# Fitting an antibody Fv to a mixed polar and nonpolar surface

A surface that mixes nonpolar side chains with charges of both signs poses a chemical problem: a binder must cover the oily patches without stripping water from a charge it cannot pair. The site considered here, on a DRBM domain-containing protein from Bacillaceae, spreads such a mixture across strands, loops and part of a helix.

Target sequence: MQTIDIIDRRVSRFMNDYNDEIEMEIIKYPDYYKVVVMICQEEPPFKDFIGIGTDKRSGRRAARKALNDLYLEAYSE

Starting Fv: VH: QVQLQQSGAELMKPGASVKISCKSTGYTFTTKIMEWIKQRPGHGLEWIGEINLEDGPTNYNEKFKGKATFTADTSSNTAYMQLSSLTFEDSAVYYCARFSKKVPSPLLAYWGQGTSVTVSS VL: DIVMTQSPSSLSASLGGRVTITCKASQDISRKVGWYQHRPGKGPRLLIHYSSRLHPGIPSRFSGGGSGRDYSFNISNLEPEDIATYYCLQVYFGYTFGGGTKLEIK

In silico complex, binder last:
């Protein structure tokens, strides 16, 4: 029995157009998706930001929201 | 800077319900998600669940389903947690917390001052 | 569920000294761990994030490290205000706190 009621969880990594490695965690809860994204770095100066997105019906929309959220923090002037 | 201000201490009888508030002020660049944490004496800290303040989705630790109910009033930037059917096990300090988008994982950077709930007959 | 086993549960040390606190996760948590200071009457204060990164505004006498399942936290040059309970928190999946370490300064 899990402490948290989830249907599925996936973690993936990819390179973005800024040449940063992004880690994306997609969690499907019974009623919605939650996506958390971060920039993976081992050496300073760190881009210590996360983005979060949720959507009741679509993991892709939640992921898009999370990436937009991260990009506003990490790449906006 | 984000500040979280919680409602005051509550003295309650078993079987009653209590509603704790957490008002968020400061910059709007923090996440829209509010986390709730329980600290019972001798048992450390325990995650209760979360609510998205923008549109209302909630996620509860299974241990607290049926015990805790989260709501929010977006116009006042206030989150609420209701605890129902109070027992002595519900005597604790309860915190609201929010993580910062300026850390590389959802660690809780902003905390309220805590709300003490005491359940006694 | 991910269990965080924190050691020791309590600790006594001298001013100016150094202490080490550990947390062992029940699985690999990819450094998604933070360390918190908790003084009574206040909310917990985030000291260290992502295993070893100092949170802004925190003195460098606090430090952390580790990877995989094994994580450590250190306070050097102990000061009176360091009297507190300290917790690790994993955020790899869900939120799990360690059992806490009560630090006293003799």
């Amino acid at each position: 029995m899990q402490t948290i009621d989830i249907i599925d969880r996936r973690v993936s990594r990819f390179m973005n157009d800024y040449n940063d490695e992004i880690e994306m965690e997609i969690i499907k809860y019974p009623d919605y998706y939650k996506v958390v994204v971060m920039i993976c770095q081992e050496e300073p100066p760190f881009k210590d930001f996360i983005g979060i997105g949720t959507d009741k019906r679509s993991g892709r929309r939640a992921a898009r929201k999370a990436l937009n959220d991260l990009y506003l923090e990490a790449y906006s002037e | 800077q984000v500040q979280l201000q919680q409602s005051g201490a509550e003295l309650m009888k078993p079987g009653a319900s209590v509603k704790i508030s957490c008002k968020s002020t400061g910059y709007t660049f923090t996440t829209k998600i509010m986390e709730w944490i329980k600290q019972r004496p001798g048992h450390g800290l325990e995650w209760i669940g979360e609510i998205n303040l923008e549109d209302g989705p909630t996620n509860y630790n299974e241990k607290f389903k049926g015990k805790a109910t989260f709501t929010a009033d977006t116009s006042s930037n206030t989150a609420y947690m209701q605890l129902s059917s109070l027992t002595f096990e519900d005597s604790a300090v309860y915190y609201c917390a929010r993580f910062s988008k300026k850390v590389p994982s959802p660690l809780l950077a902003y905390w309220g001052q805590g709300t003490s709930v005491t359940v006694s007959s | 569920d991910i269990v965080m086993t924190q050691s020791p549960s309590s600790l006594s040390a001298s001013l100016g000294g150094r202490v080490t606190i550990t947390c062992k996760a029940s699985q690999d948590i990819s450094r998604k761990v933070g360390w918190y200071q908790h003084r009574p009457g206040k909310g917990p204060r985030l000291l260290i994030h992502y295993s070893s990164r100092l949170h802004p505004g925190i003195p460098s006498r606090f430090s952390g490290g580790g990877s995989g399942r094994d994580y450590s936290f250190n306070i050097s040059n102990l000061e009176p205000e360091d009297i507190a309970t300290y917790y690790c928190l994993q955020v790899y999946f869900g939120y799990t706190f360690g059992g806490g370490t009560k630090l006293e300064i003799k």

Binder residues are marked VH or VL, and all others belong to the target. Numbering is sequential along each chain rather than by an antibody convention. The structures are predictions, and the binding changes are computed from them, not measured.

## 1. VH T31M and S105G, VL F93L

With VH T31M, VH S105G and VL F93L, predicted binding is diminished relative to the start. VL Phe93, in CDR-L3, lies against Ile4, Ile6 and Arg9, whereas leucine retains only Ile6. Both VH positions merely graze the target before and after. Losing the broad ring is a plausible cost, though its effect is not isolated.

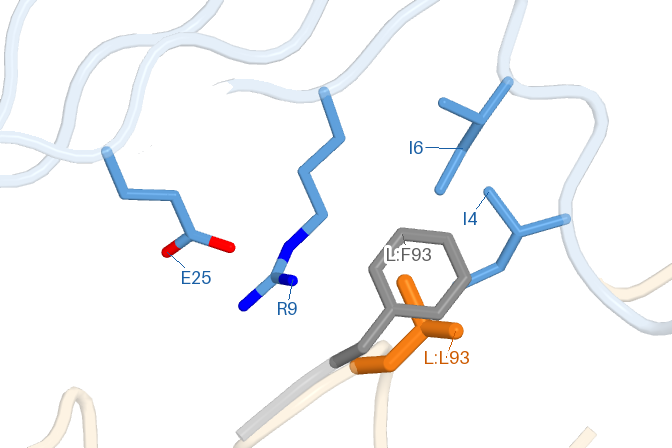
VL F93L near Ile4, Ile6 and Arg9, with the old side chain gray, the new one orange and target residues blue. Only one of the repeated predictions is pictured each time, with dashes for its possible hydrogen bonds; some don't hold up in repeat predictions, and the text doesn't count them.

## 2. VH E50F and K102S, VL Y92P

Introduced together, VH E50F, VH K102S and VL Y92P compromise the predicted affinity. VH position 50 trades a salt bridge with Lys34 for packing against Tyr32, and VH position 102 leaves Phe49. VL Pro92 meets Glu25 but loses the tyrosine's packing and backbone hydrogen bond with Arg9. The new contacts apparently cannot repay these losses, and the start remains the running best.

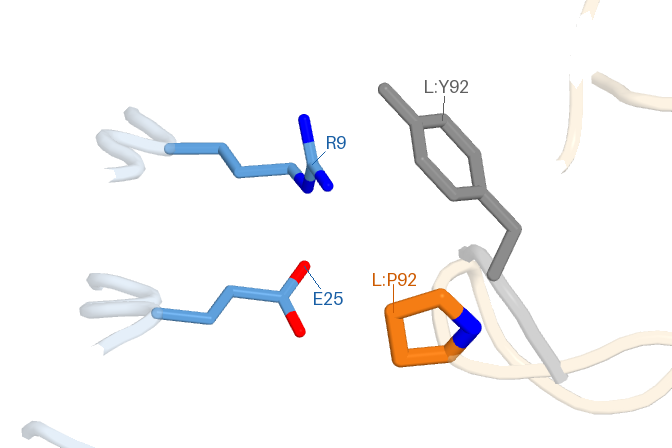
VL Y92P beside Arg9 and Glu25, with the old binder laid onto the new pose.

## 3. VH P57F and F99K, VL R31N

In the design bearing VH P57F, VH F99K and VL R31N, modelled engagement remains about steady. VH Phe57 extends CDR-H2 contact from Tyr32 to Thr54, Asp55 and Lys56. However, VH Lys99 replaces packing against Ile50 and Ile52 with a positive charge near Lys34, and VL Asn31 gives up a salt bridge to Glu42. Gains and losses may cancel, and the swaps are not kept.

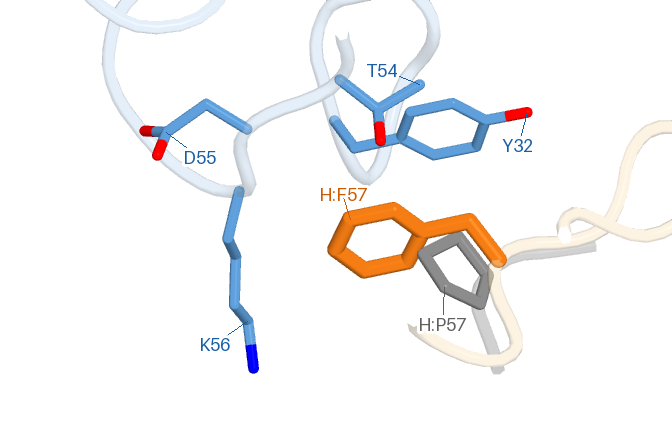
VH P57F with Tyr32, Thr54, Asp55 and Lys56.

## 4. VH N59Y and P106M, VL R53D

The model suggests that VH N59Y, VH P106M and VL R53D severely hinder recognition. No reliable pose emerges, so only the old contacts offer clues. In the running best, VH Asn59 hydrogen-bonds to Tyr29, VH Pro106 skims Ile50, and VL Arg53 pairs with Asp48. An aspartate facing Asp48 could be repelled, but this remains conjecture.

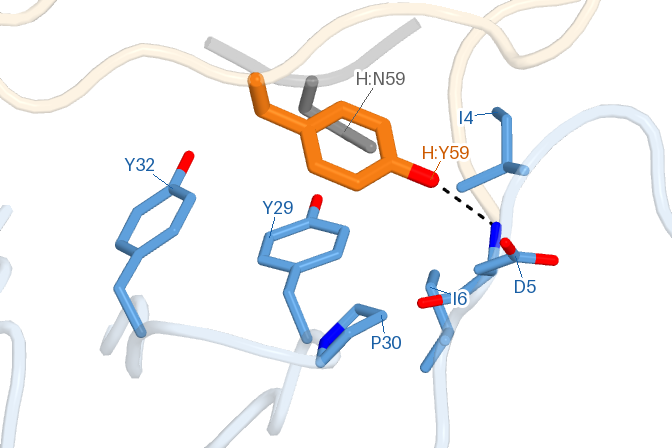
VH N59Y with Tyr29, Tyr32 and nearby target residues.

## 5. VH V103F and P106K, VL Y92S

As a result of VH V103F, VH P106K and VL Y92S, computed affinity decreases. The backbone hydrogen bonds from VH position 103 to Asp48 and from VL position 92 to Arg9 survive. The small VL serine no longer rests against Arg9, however, and VH Lys106 approaches Lys34. Lost packing and charge repulsion may both contribute.

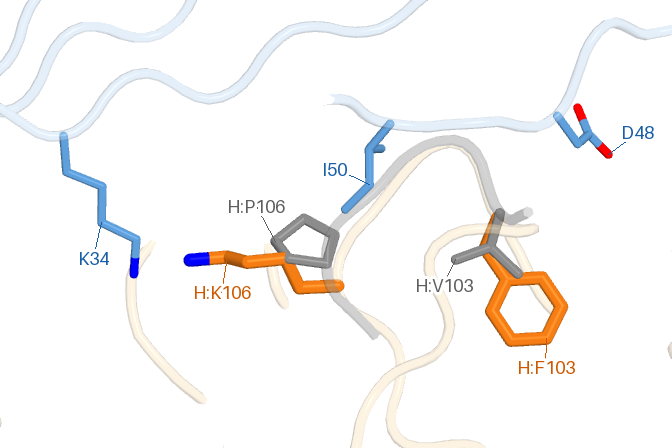
VH V103F and P106K with Lys34, Asp48 and Ile50.

## 6. VH P104K

With VH P104K, predicted binding is greatly enhanced. Where this CDR-H3 proline rests against Asp48, lysine stretches along Met38 and Cys40, hydrogen-bonds to the backbone of Cys40 and Gln41, and forms a salt bridge with Glu42. Its hydrocarbon stem and charged tip seem well matched to a nonpolar stretch ending in an acidic loop. This design becomes the running best.

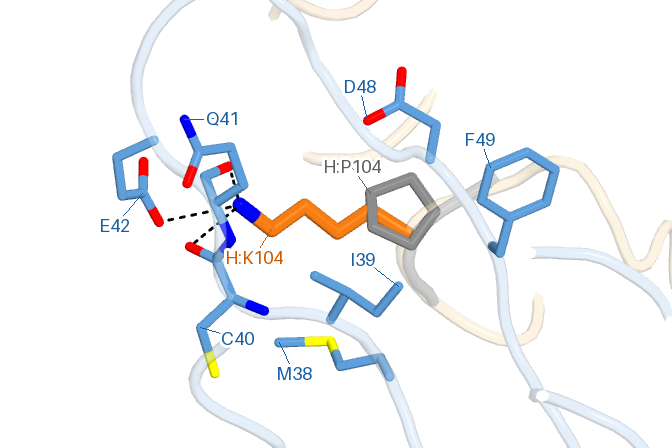
VH P104K among Met38, Cys40, Gln41, Glu42 and Asp48.

## 7. VH T58I and K102D, VL Y92E

Introduced into the running best, VH T58I, VH K102D and VL Y92E lower the expected affinity. VL Glu92 gains a salt bridge with Arg9 but also sits near Glu25, so repulsion may offset the attraction. VH Asp102 loses the lysine's contact with Phe49, and VH Ile58 gives up a marginal touch on Tyr32.

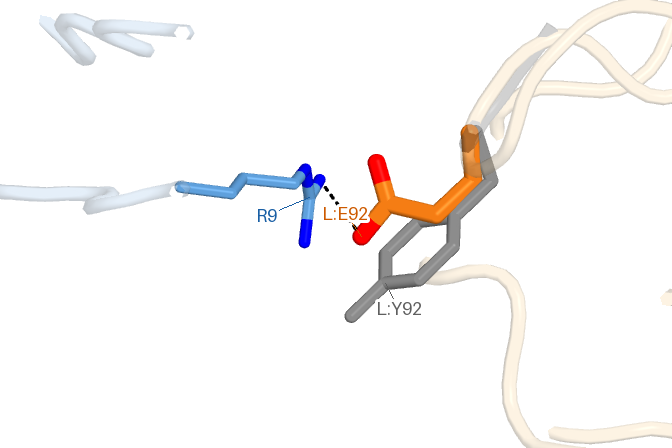
VL Y92E beside Arg9.

## 8. VH Y27V and K104Y, VL Y50P

In the design bearing VH Y27V, VH K104Y and VL Y50P, modelled engagement fades sharply. The complex is too uncertain for new contacts to be read. The swaps remove the VH lysine that reaches Glu42 and the VL tyrosine that covers Met38, and either loss could matter. VH Tyr27 has no lasting target contact to lose, though it might support its own loop.

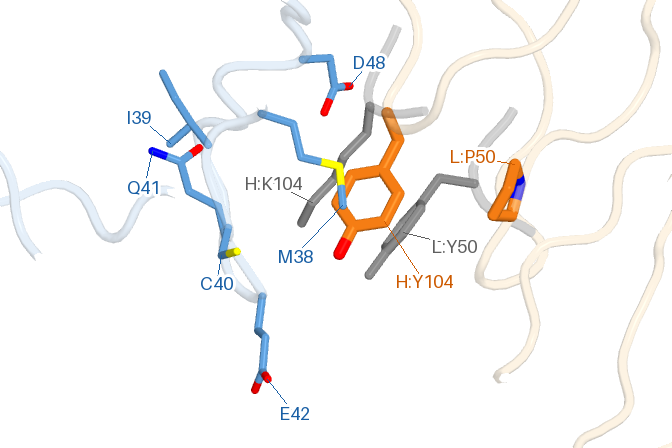
VH K104Y and VL Y50P with Met38, Cys40, Glu42 and Asp48.

## 9. VH F29L, VL K32L and G94N

The model suggests that VH F29L, VL K32L and VL G94N strongly hinder recognition. VL Lys32, in CDR-L1, forms a salt bridge with Glu23, whereas leucine only brushes Met38. The other swapped positions contribute little direct contact. The broken ion pair is a likely factor, alongside contacts lost elsewhere with Ile4, Phe49 and Ile50.

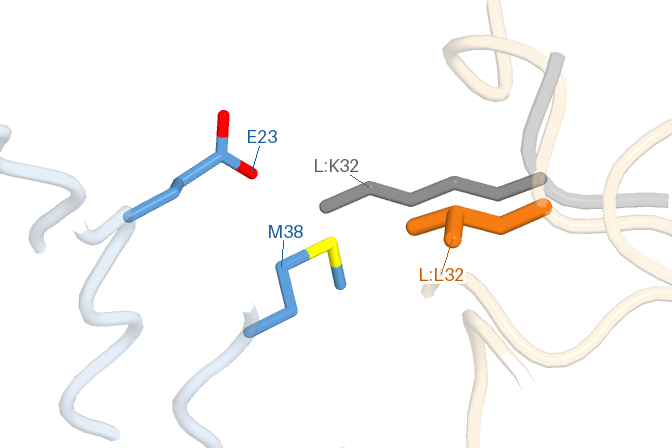
VL K32L with Glu23 and Met38.

## 10. VH T31N and P57S, VL R53F

As a result of VH T31N, VH P57S and VL R53F, computed affinity falls steeply. VH position 31 loses Ile52 and its hydrogen bond to Asp69, while VH position 57 loses Lys56. VL Phe53 lies against Glu42, Phe46 and Asp48 but cannot supply the arginine's salt bridge. VH Lys104 shifts from Met38 and Cys40 toward Asp48, perhaps drawn by the unpaired acid.

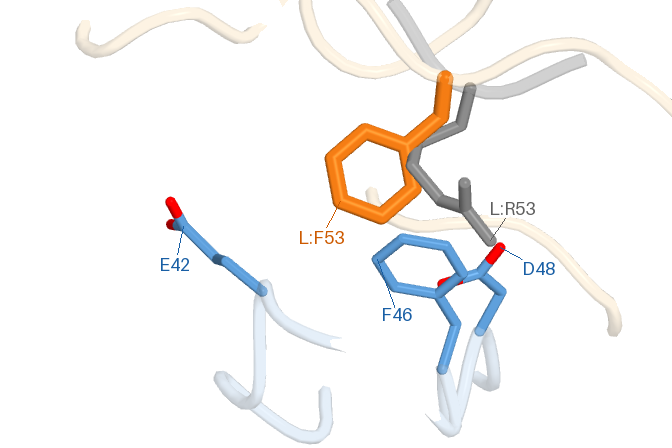
VL R53F with Glu42, Phe46 and Asp48.

## 11. VL R31W, R53Y and Y92S

With VL R31W, R53Y and Y92S, predicted binding is greatly diminished. The model finds no dependable arrangement, which leaves the explanation tentative. Aromatic rings replace the arginines that pair with Glu42 and Asp48, and serine replaces the ring lying against Arg9. Bulk is probably a poor substitute for charge beside this acidic loop.

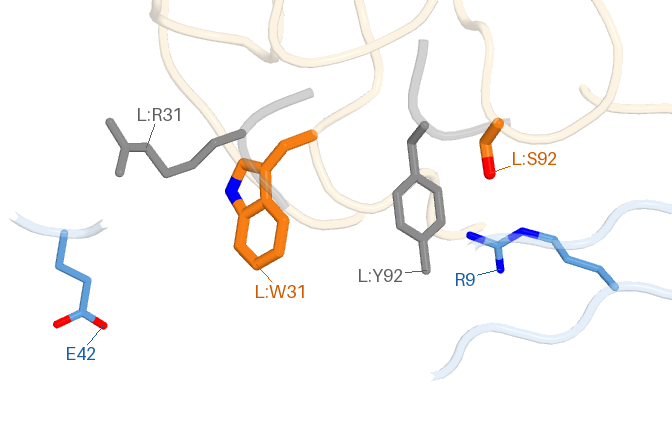
VL Y92S and R31W with Arg9 and Glu42.

## 12. VL R53G

Introduced alone, VL R53G compromises the predicted affinity. Glycine loses both the packing against Phe46 and the salt bridge with Asp48, and VH Lys104 again turns toward that acid. This single swap isolates the value of the CDR-L2 arginine, which may include leaving VH Lys104 free to bond with the Cys40 backbone.

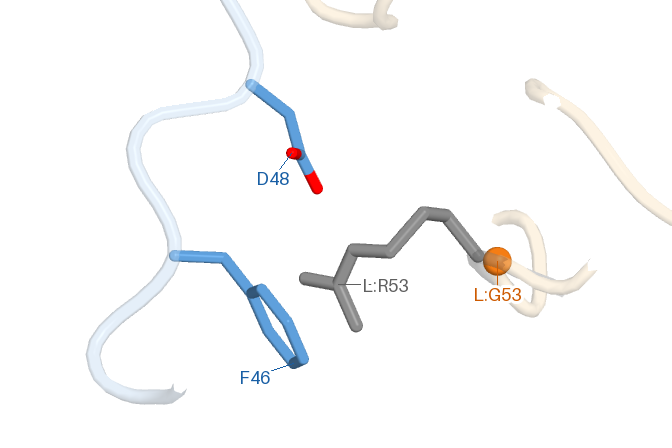
VL R53G with Phe46 and Asp48.

## 13. VH P57L, T58S and V103T

In the design bearing VH P57L, T58S and V103T, modelled engagement intensifies. VH Leu57 keeps Tyr32 and Lys56 and adds Thr54 and Asp55, matching the reach of phenylalanine in design 3. VH Ser58 remains marginal, while VH Thr103 loses the valine's backbone hydrogen bonds to Asp48 and Phe49 and its packing against Ile50. The leucine's wider coverage may outweigh those losses, but credit belongs to the set. All three swaps join VH P104K in the running best.

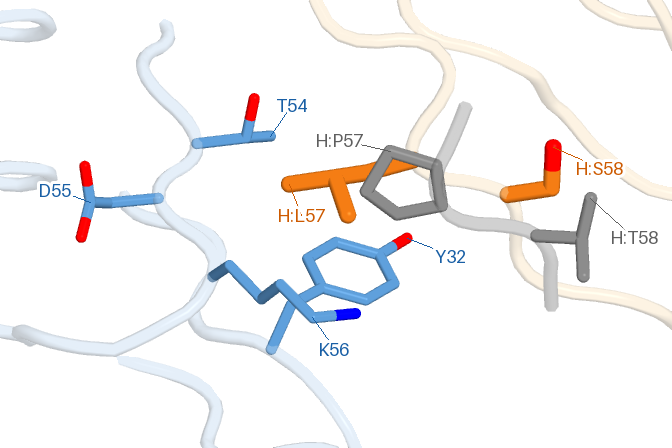
VH P57L and T58S with Tyr32, Thr54, Asp55 and Lys56.

## 14. VH F29S and I33L, VL F93L

The model suggests that VH F29S, VH I33L and VL F93L scarcely affect recognition. VH Ser29 gains a hydrogen bond to Asp69, VH position 33 moves from Ile52 to Thr54, and VL Leu93 again gives up Ile4 and Arg9. The changes may balance, and none is adopted from this design.

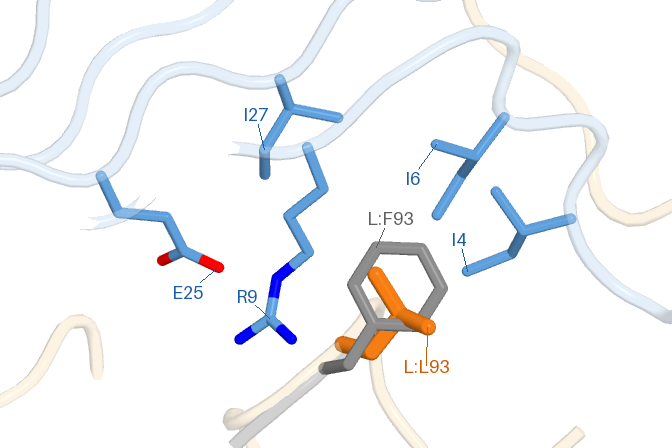
VL F93L with Ile4, Ile6, Arg9 and Ile27.

## 15. VH F29S

With VH F29S alone, computed affinity roughly holds. Serine hydrogen-bonds to Asp69 from a CDR-H1 position where phenylalanine makes no stable contact. Such a bond may do little more than replace bonds to water. The running best is unchanged.

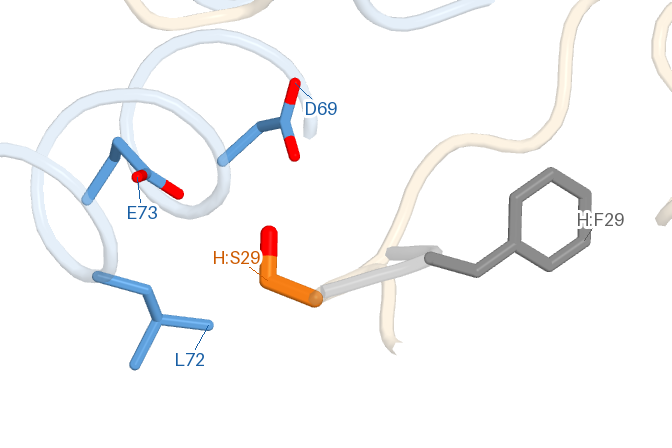
VH F29S near Asp69, Leu72 and Glu73, with the old binder laid onto the new pose.

## 16. VH F29S, I33L and F99N

With VH F29S, I33L and F99N, predicted binding is enhanced. VH Ser29 now hydrogen-bonds to Glu73, VH Leu33 keeps contact with Ile52, and VH Thr31 settles against the same residue. VH Asn99 only skims Ile50 and Ile52, which the phenylalanine covers. These contacts do not clearly explain the gain, and although VH F99N is the new ingredient, it is never tested alone. All three swaps are kept.

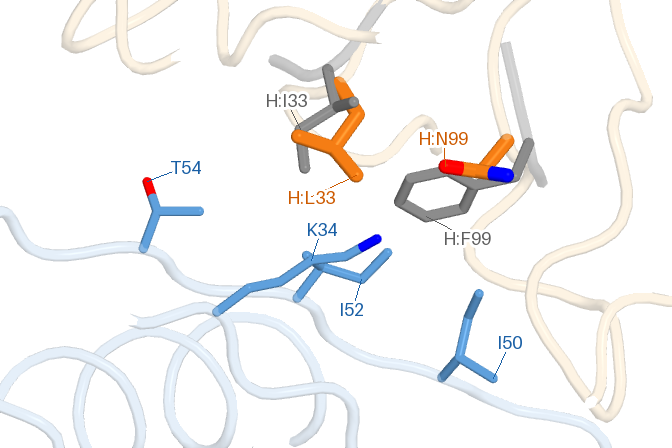
VH F99N and I33L with Lys34, Ile50, Ile52 and Thr54.

## What the target asks of a binder

Design 16 is the overall best, with a confidently modelled interface and far stronger predicted binding than the start. It carries VH F29S, I33L, P57L, T58S, F99N, V103T and P104K, with VL unchanged.

Final Fv: VH: QVQLQQSGAELMKPGASVKISCKSTGYTSTTKLMEWIKQRPGHGLEWIGEINLEDGLSNYNEKFKGKATFTADTSSNTAYMQLSSLTFEDSAVYYCARNSKKTKSPLLAYWGQGTSVTVSS VL: DIVMTQSPSSLSASLGGRVTITCKASQDISRKVGWYQHRPGKGPRLLIHYSSRLHPGIPSRFSGGGSGRDYSFNISNLEPEDIATYYCLQVYFGYTFGGGTKLEIK

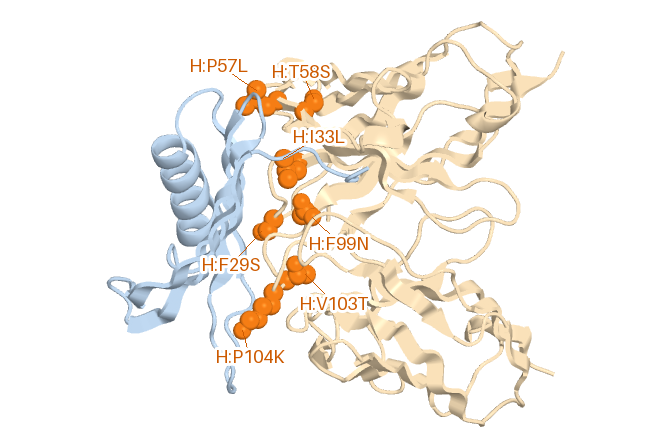
The final complex, with the target pale blue, the binder pale orange and side chains that differ from the start as orange spheres.

The predictions most clearly favor long, positive side chains at the target's acidic loop: VH Lys104 for Glu42 and VL Arg53 for Asp48, each supported by a single swap. Combined swaps suggest also keeping VL Lys32 for Glu23, VH Glu50 for Lys34 and VH Lys102 against Phe49. VL Arg31 pairs with Glu42, and VH Lys101, which is never varied, pairs with Asp69 and Glu73.

For packing, the predictions lean toward a sizeable nonpolar residue such as leucine at VH position 57, with VL Tyr92 against Arg9 and VL Phe93 over Ile4 and Ile6. VH Thr31 and VH Leu33 cover Ile52, and in that setting VH position 99 can be small and polar.

The model disfavors removing the positive charges that face the acidic loop, even in exchange for aromatic bulk. Designs whose swapped residues bring a positive charge near Lys34, or a negative one near Glu25, show no predicted gain.